# Side-chain replacements in a nanobody against a Mor domain protein

The target was a Mor transcription activator domain-containing protein from Gammaproteobacteria.

Target sequence: MVIEIIAIIGLNSTMKLIKSFGGTTFPIGKGIRFLGGPNAKRLRTILSDAEIKELSIYFAGVPLYLPRCDRVLREIRNRVFLKEYHAMRQAGASSLKCMRELPPKYGVTDRYGWDLLKKHRELVKSTGSVK

Starting nanobody, numbered sequentially along its chain: QVQLVESGGGLVQAGGSLRLSCAASGFTGDIDIMAWYRQAPGKEREWVAAIILAGGITKYADSVKGRFTISRDNAKNTVYLQMNSLKPEDTAVYYCYVFNGGDYWGQGTQVTVSA

Modelled complex:
Amino acid sequence: MVIEIIAIIGLNSTMKLIKSFGGTTFPIGKGIRFLGGPNAKRLRTILSDAEIKELSIYFAGVPLYLPRCDRVLREIRNRVFLKEYHAMRQAGASSLKCMRELPPKYGVTDRYGWDLLKKHRELVKSTGSVK
Amino acid sequence: QVQLVESGGGLVQAGGSLRLSCAASGFTGDIDIMAWYRQAPGKEREWVAAIILAGGITKYADSVKGRFTISRDNAKNTVYLQMNSLKPEDTAVYYCYVFNGGDYWGQGTQVTVSA
Repeated sequence: MVIEIIAIIGLNSTMKLIKSFGGTTFPIGKGIRFLGGPNAKRLRTILSDAEIKELSIYFAGVPLYLPRCDRVLREIRNRVFLKEYHAMRQAGASSLKCMRELPPKYGVTDRYGWDLLKKHRELVKSTGSVK
Repeated sequence: QVQLVESGGGLVQAGGSLRLSCAASGFTGDIDIMAWYRQAPGKEREWVAAIILAGGITKYADSVKGRFTISRDNAKNTVYLQMNSLKPEDTAVYYCYVFNGGDYWGQGTQVTVSA
């Protein structure tokens, strides 16, 4: 959900949306009825008319689940952590070297970093085994 | 460091075609989203098209559906925008956008469509 919203309106506008309405399900409607209605008016305080229109087209009347802002920031941090870990590994760094450097850089504990890697490996294995 | 280099802009007559390219370099790990935005003089920047790289999912603004096609070269972190049946209203600076945990913007390439 959040990745799709970022694809349409960009990170900055997505974060405005999450800061204003995070932790809710926002009703996104279709067409002129939505665009002239009260929910679109609420969005205009933070988004452009073009951004609101593109959201309404993309979601086509599907309610927009907006995670809490702290959850969104945590998910983005974790994604960037994992990308950097795998890039360092691919460049020849040991897992111990990565885990010495990355957790302090991202403001997490060593244990959280190892747990994140474990969860990621389990997710990859589970999707690969569903064949 | 991180660079986004747009190319392929120019002057074209209405009904013509252009192909924009955006080469992304210096990114750590896989890119999540590549997209095109545009900004005409005196108007707000608007989204044009995006590709969500996991799964190759493409999305388009309603004003360009059926005329523009976003695509990518998986091996090179390069995204393309094929623009067909161009109209004067497509005249704008076109910006490449990348999301990979943060947002990154290109410098823009001018597309001018004459009547």

Every structure here, and every gain, loss or tie in binding, was computed rather than measured.

## Design 1: Y97L+F99W

The Y97L+F99W variant was predicted to have much lower affinity than the starting nanobody. In CDR3, Y97 had hydrogen-bonded to the backbone of target L11, while F99 lay against target I3, I6 and L11. The variant could not be placed reliably on the target. Leucine lacks tyrosine's hydroxyl, and tryptophan may have crowded the hydrophobic patch, but their effects could not be separated.

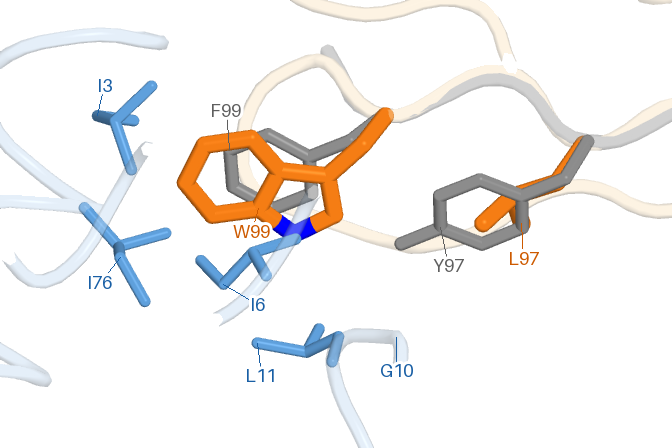
Y97L+F99W overlaid on the earlier pose, with old side chains in gray, new ones in orange and target I3, I6, G10, L11 and I76 in blue. In every panel, a dashed line is a polar contact in that particular model; the discussion ignores those that don't recur across predictions.

## Design 2: I33V+F99Y

For binding the target, I33V+F99Y was computed to be detrimental. I33 in CDR1 had covered target I3, I6 and A7, sharing a nonpolar surface with the binder's F99. Valine removed a carbon and tyrosine added a polar group, either of which might have spoiled that fit. No dependable pose emerged, and the starting sequence remained the running best.

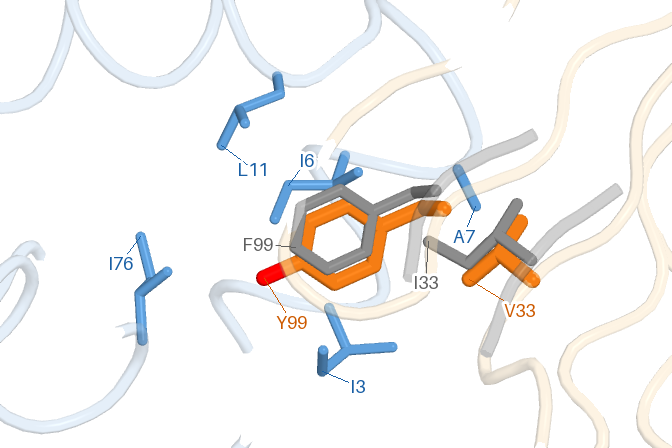
I33V+F99Y with target I3, I6, A7, L11 and I76.

## Design 3: L53E+I57T

Adding L53E+I57T was expected to make binding much tighter. Neither CDR2 residue had made steady contact with the target. Afterwards, the binder's E53 formed a salt bridge with target R79, while its T57 still had no lasting partner. In CDR3, F99 also reached target I76, and N100 gained a hydrogen bond to target K83.

An acid plausibly suited this positively charged stretch of helix, although neither replacement was tested alone. Both were carried forward in the new running best.

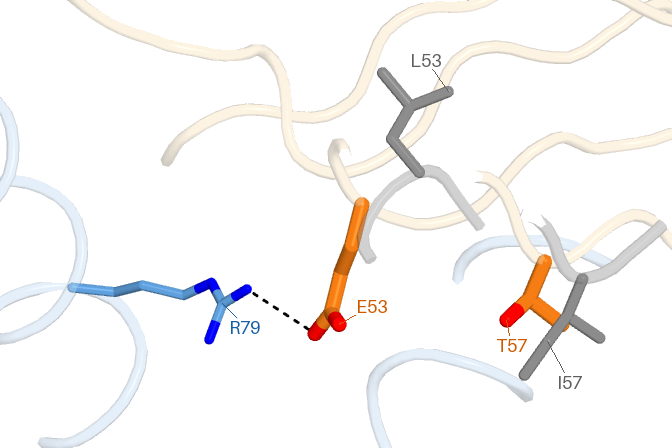
L53E+I57T with target R79.

## Design 4: D103E

With D103E, the model indicated a tighter binder than the running best. D103 in CDR3 had simply rested against target L11. Glutamate kept that contact and added hydrogen bonds to the backbone of target L11 and N12. Its extra methylene probably brought the carboxylate within reach of backbone amides at the start of a helix, a favorable setting for negative charge. D103E joined the running best.

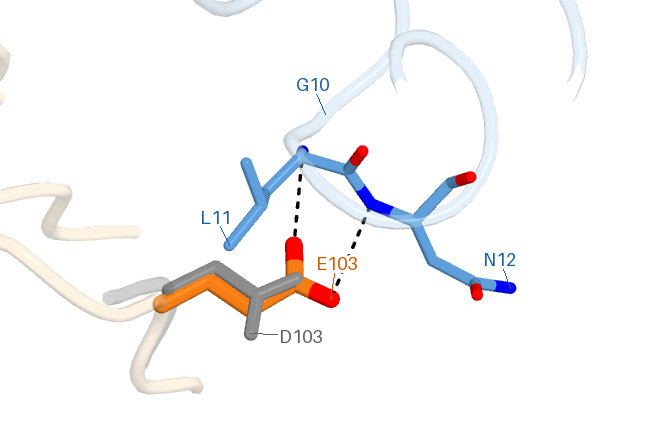
D103E with target G10, L11 and N12.

## Design 5: N100H

The computed verdict on N100H was that it made little difference. Histidine exchanged this CDR3 position's hydrogen bond to target K83 for packing against target V80 and K83. Elsewhere, the binder's framework residue Y37 lost a hydrogen bond to the backbone of target A7. The gains and losses may have roughly cancelled, and the running best kept N100.

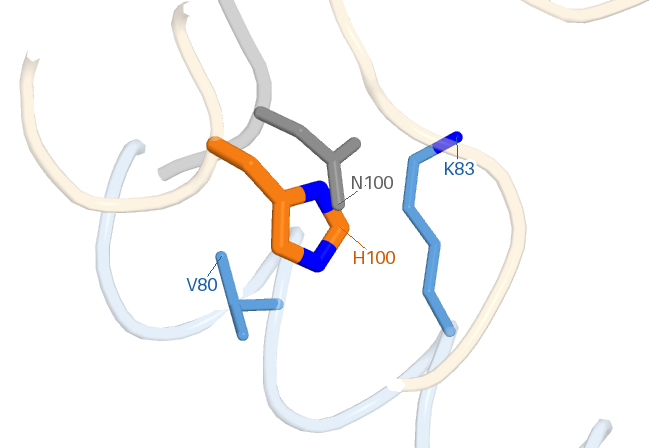
N100H with target V80 and K83.

## Design 6: I52K+Y97F

In the modelled complex, I52K+Y97F sharply reduced affinity. I52 in CDR2 had packed against target E4 and A7, and the binder's Y97 had touched target G10 while bonding to the L11 backbone. Lysine might have paired with target E4, but it also brought charge beside the nonpolar A7, and phenylalanine removed a hydrogen-bonding group. The variant's position on the target was uncertain, and the pair was discarded.

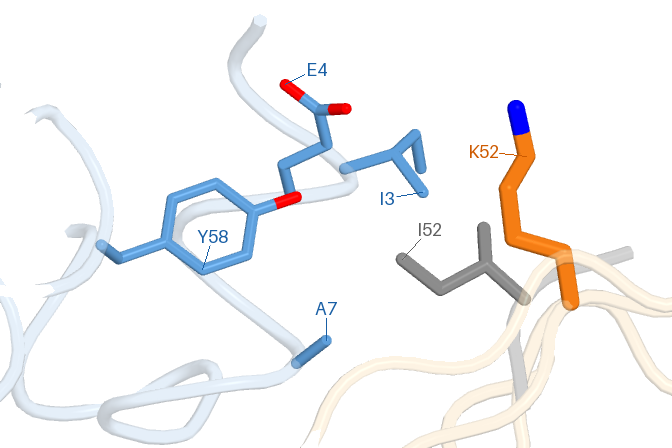
I52K overlaid on the earlier pose, with target I3, E4, A7 and Y58.

## Design 7: D32W+E53Y

As far as predicted binding went, D32W+E53Y was highly detrimental. D32 in CDR1 had formed salt bridges with target R79 and K83, and E53 in CDR2 had paired with the same arginine. Substituting large, neutral rings for both acids probably cost the binder its charge complementarity with that helix. No trustworthy pose was found, and both acids stayed.

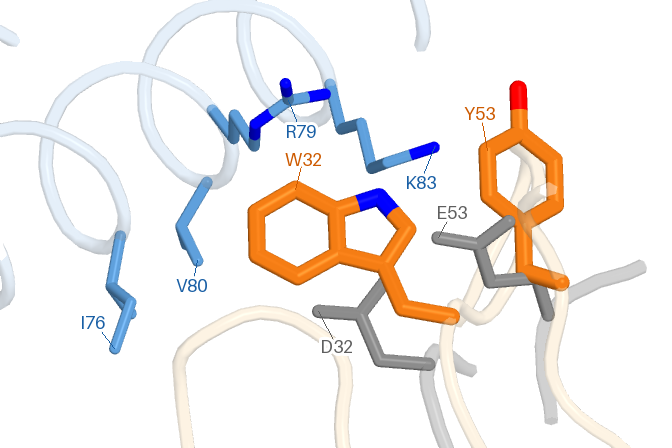
D32W+E53Y with target I76, R79, V80 and K83.

## Design 8: I52L+N100H

Together, I52L+N100H were expected to tighten binding. The binder's L52 kept contact with target A7 but not E4, and H100 again traded a hydrogen bond for packing on target V80 and K83. The binder's K59 gained contact with target I8, its D32 went from a salt bridge with target K83 to packing against it, and its Y37 lost the bond to the target's A7 backbone.

Because N100H alone had been neutral, the gain pointed to I52L, by itself or in concert with histidine. Leucine's different branching may have let CDR2 settle better against the helix. Both replacements entered the running best.

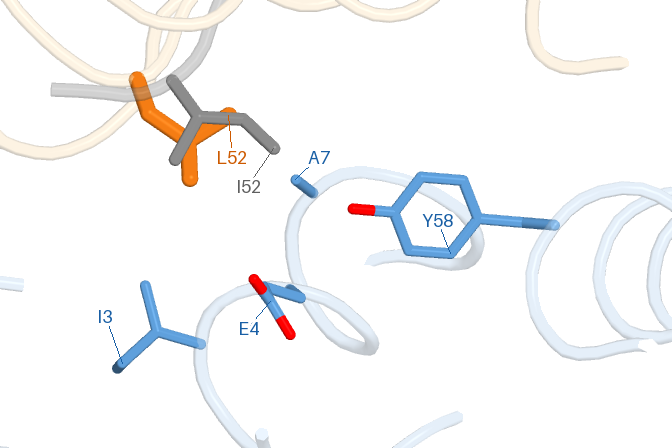
I52L with target I3, E4, A7 and Y58.

## Design 9: H100G

H100G left the binder likely far looser than the running best, according to the model. Glycine removed the side chain that had leaned on target V80 and K83, and no clear binding position remained. Lost packing, a more flexible CDR3 or both could have been responsible. Histidine was retained.

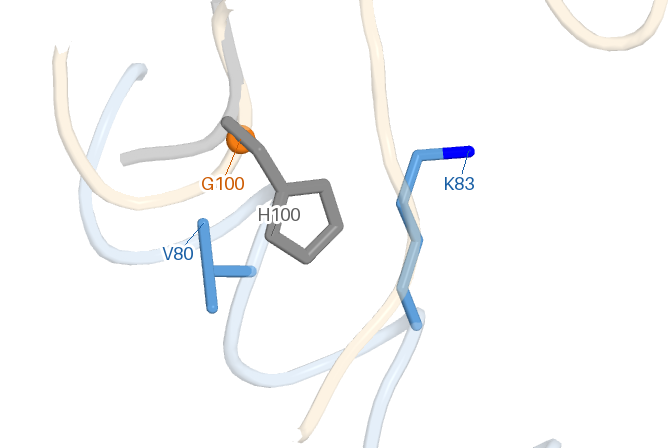
H100G overlaid on the earlier pose, with target V80 and K83.

## Design 10: G101V

The prediction for G101V was strongly unfavorable. G101 in CDR3 had only grazed target I76 and V80, and the valine variant yielded no reliable pose. Although those neighbors were hydrophobic, there may have been no room for a branched side chain, or the loop may have needed a backbone shape that glycine adopts easily. Glycine stayed.

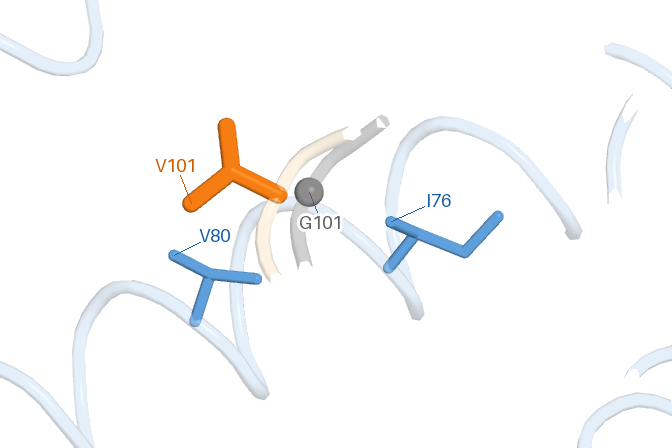
G101V with target I76 and V80.

## Design 11: E53Y+Y97L

E53Y+Y97L was modelled as a large affinity-reducing change. In the running best, the binder's E53 now merely brushed target K131, while its Y97 still bonded to the backbone of target L11. The variant could not be positioned with confidence. Losing the tyrosine's bond was a plausible cause, but a ring at position 53 could also have contributed. Neither replacement was kept.

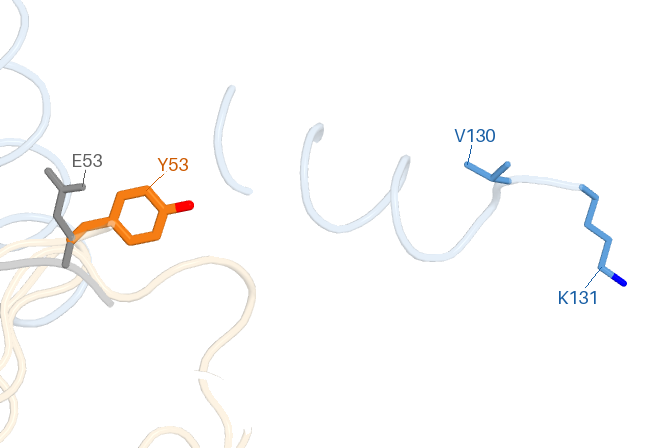
E53Y with target V130 and K131.

## Design 12: H100D

For computed binding, H100D was detrimental. The binder's D100 formed a salt bridge with target K83 in place of histidine's packing on V80 and K83, and the binder's D32 regained its own bridge to that lysine. The extra charge pairing apparently did not pay for the lost packing, perhaps because two acids competed for one partner. Neutral asparagine had matched histidine earlier, so charge may have mattered as well as size. H100 remained.

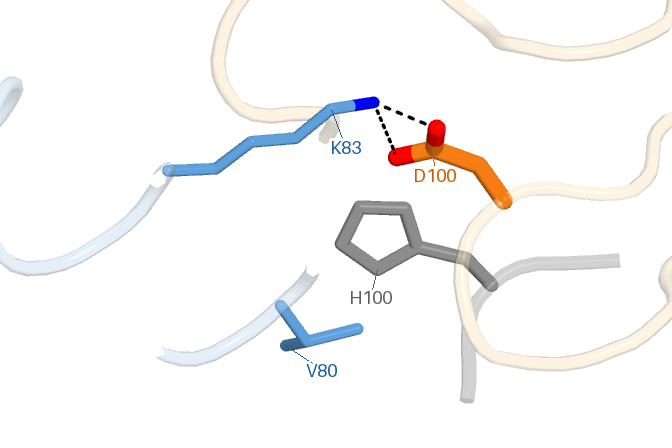
H100D with target V80 and K83.

## Design 13: Y97F

Introducing Y97F was expected to make binding much weaker. Without the hydroxyl, the binder's ring lost its hydrogen bond to the backbone of target L11 and made only glancing contact with target I6, G10 and L11. The binder's L52 and K59 also came away from target A7 and I8, respectively, though its D32 recovered a salt bridge with target K83.

This single replacement suggested that the hydroxyl anchored the interface, consistent with the poor predictions for every earlier design lacking it. Tyrosine was kept.

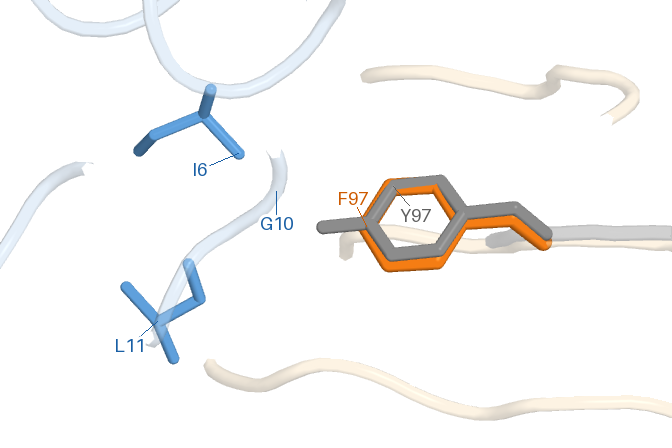
Y97F with target I6, G10 and L11.

## Design 14: E103A

The E103A binder was modelled as far looser than the running best. The binder's E103 had both packed against target L11 and hydrogen-bonded to its backbone. Alanine offered little packing and no side-chain hydrogen bond, and the pose became uncertain. Taken with the advantage over aspartate, this suggested a need for both reach and a hydrogen-bond acceptor. Glutamate stayed.

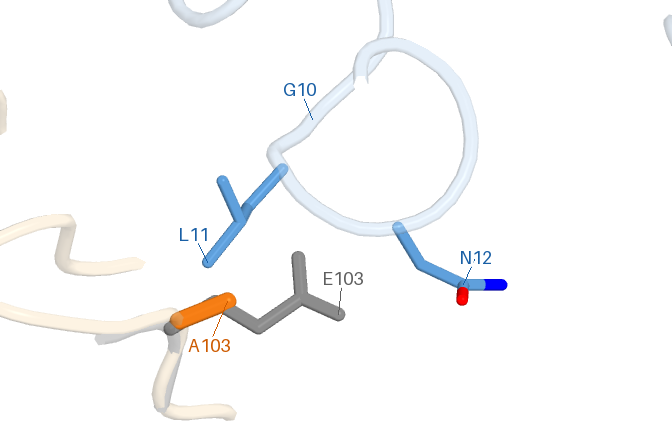
E103A overlaid on the earlier pose, with target G10, L11 and N12.

## Design 15: G29R+A50Y

The computed verdict on G29R+A50Y was a heavy loss of affinity. G29 in CDR1 had lightly touched target K83 and A87, and A50 in CDR2 had sat against target A7. Arginine may have been repelled by the lysine, and tyrosine may have overfilled a close alanine-to-alanine contact. With no credible pose and no single variants, the cause stayed unresolved. Both were dropped.

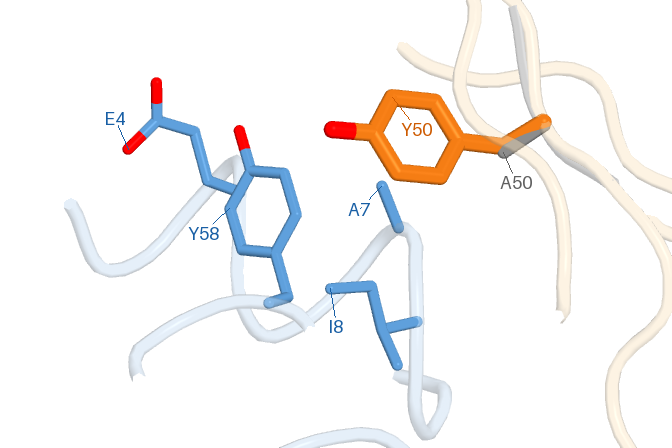
A50Y overlaid on the earlier pose, with target E4, A7, I8 and Y58.

## Design 16: I33L

I33L was predicted to reduce affinity greatly. The binder's L33 still met target I6 and A7 but lost I3, and its L52 and K59 lost their contacts with target A7 and I8. New packing by the binder's D32 on target R79, and by its Y97 on target I6, did not compensate. Since leucine and isoleucine are the same size, the fit probably depended on shape. Isoleucine was retained.

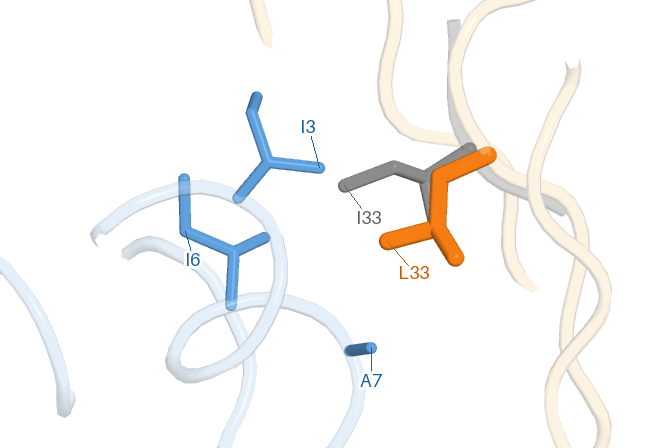
I33L with target I3, I6 and A7.

## What the predictions favored

The best design overall was design 8, carrying I52L+L53E+I57T+N100H+D103E. It had a confidently modelled interface and was predicted to bind far better than the start.

Final sequence: QVQLVESGGGLVQAGGSLRLSCAASGFTGDIDIMAWYRQAPGKEREWVAAILEAGGTTKYADSVKGRFTISRDNAKNTVYLQMNSLKPEDTAVYYCYVFHGGEYWGQGTQVTVSA

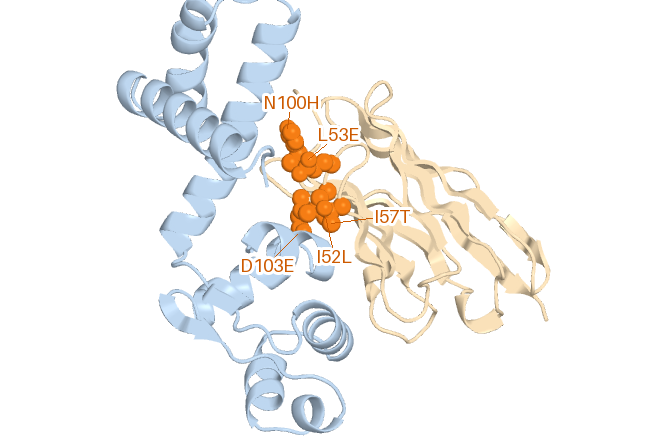
The whole final complex, with the target in pale blue, the binder in pale orange and side chains differing from the start as orange spheres.

On the target's first helix, the predictions favored closely fitted nonpolar side chains: binder I33 and F99 over target I3 and I6, and binder A50 and L52 against target A7. Beside them, binder Y97 and E103 supplied the hydroxyl and long acid that held the target's L11 backbone. Binder Y37, W47, K59 and D62 added further contacts but were never varied.

Along target I76 to K83, the predictions favored an acid at binder position 32 facing target R79, histidine at 100 and glycine at 101. E53 and T57 helped as a pair, although the salt bridge from E53 did not persist.

The changes to avoid were removing the binder's Y97 hydroxyl, shortening E103, reshaping I33, enlarging G101, and putting glycine or aspartate at position 100. Larger rings at binder positions 32, 50, 53 and 99, and positive charges at 29 and 52, also fared poorly in the predictions, but were only tested in pairs.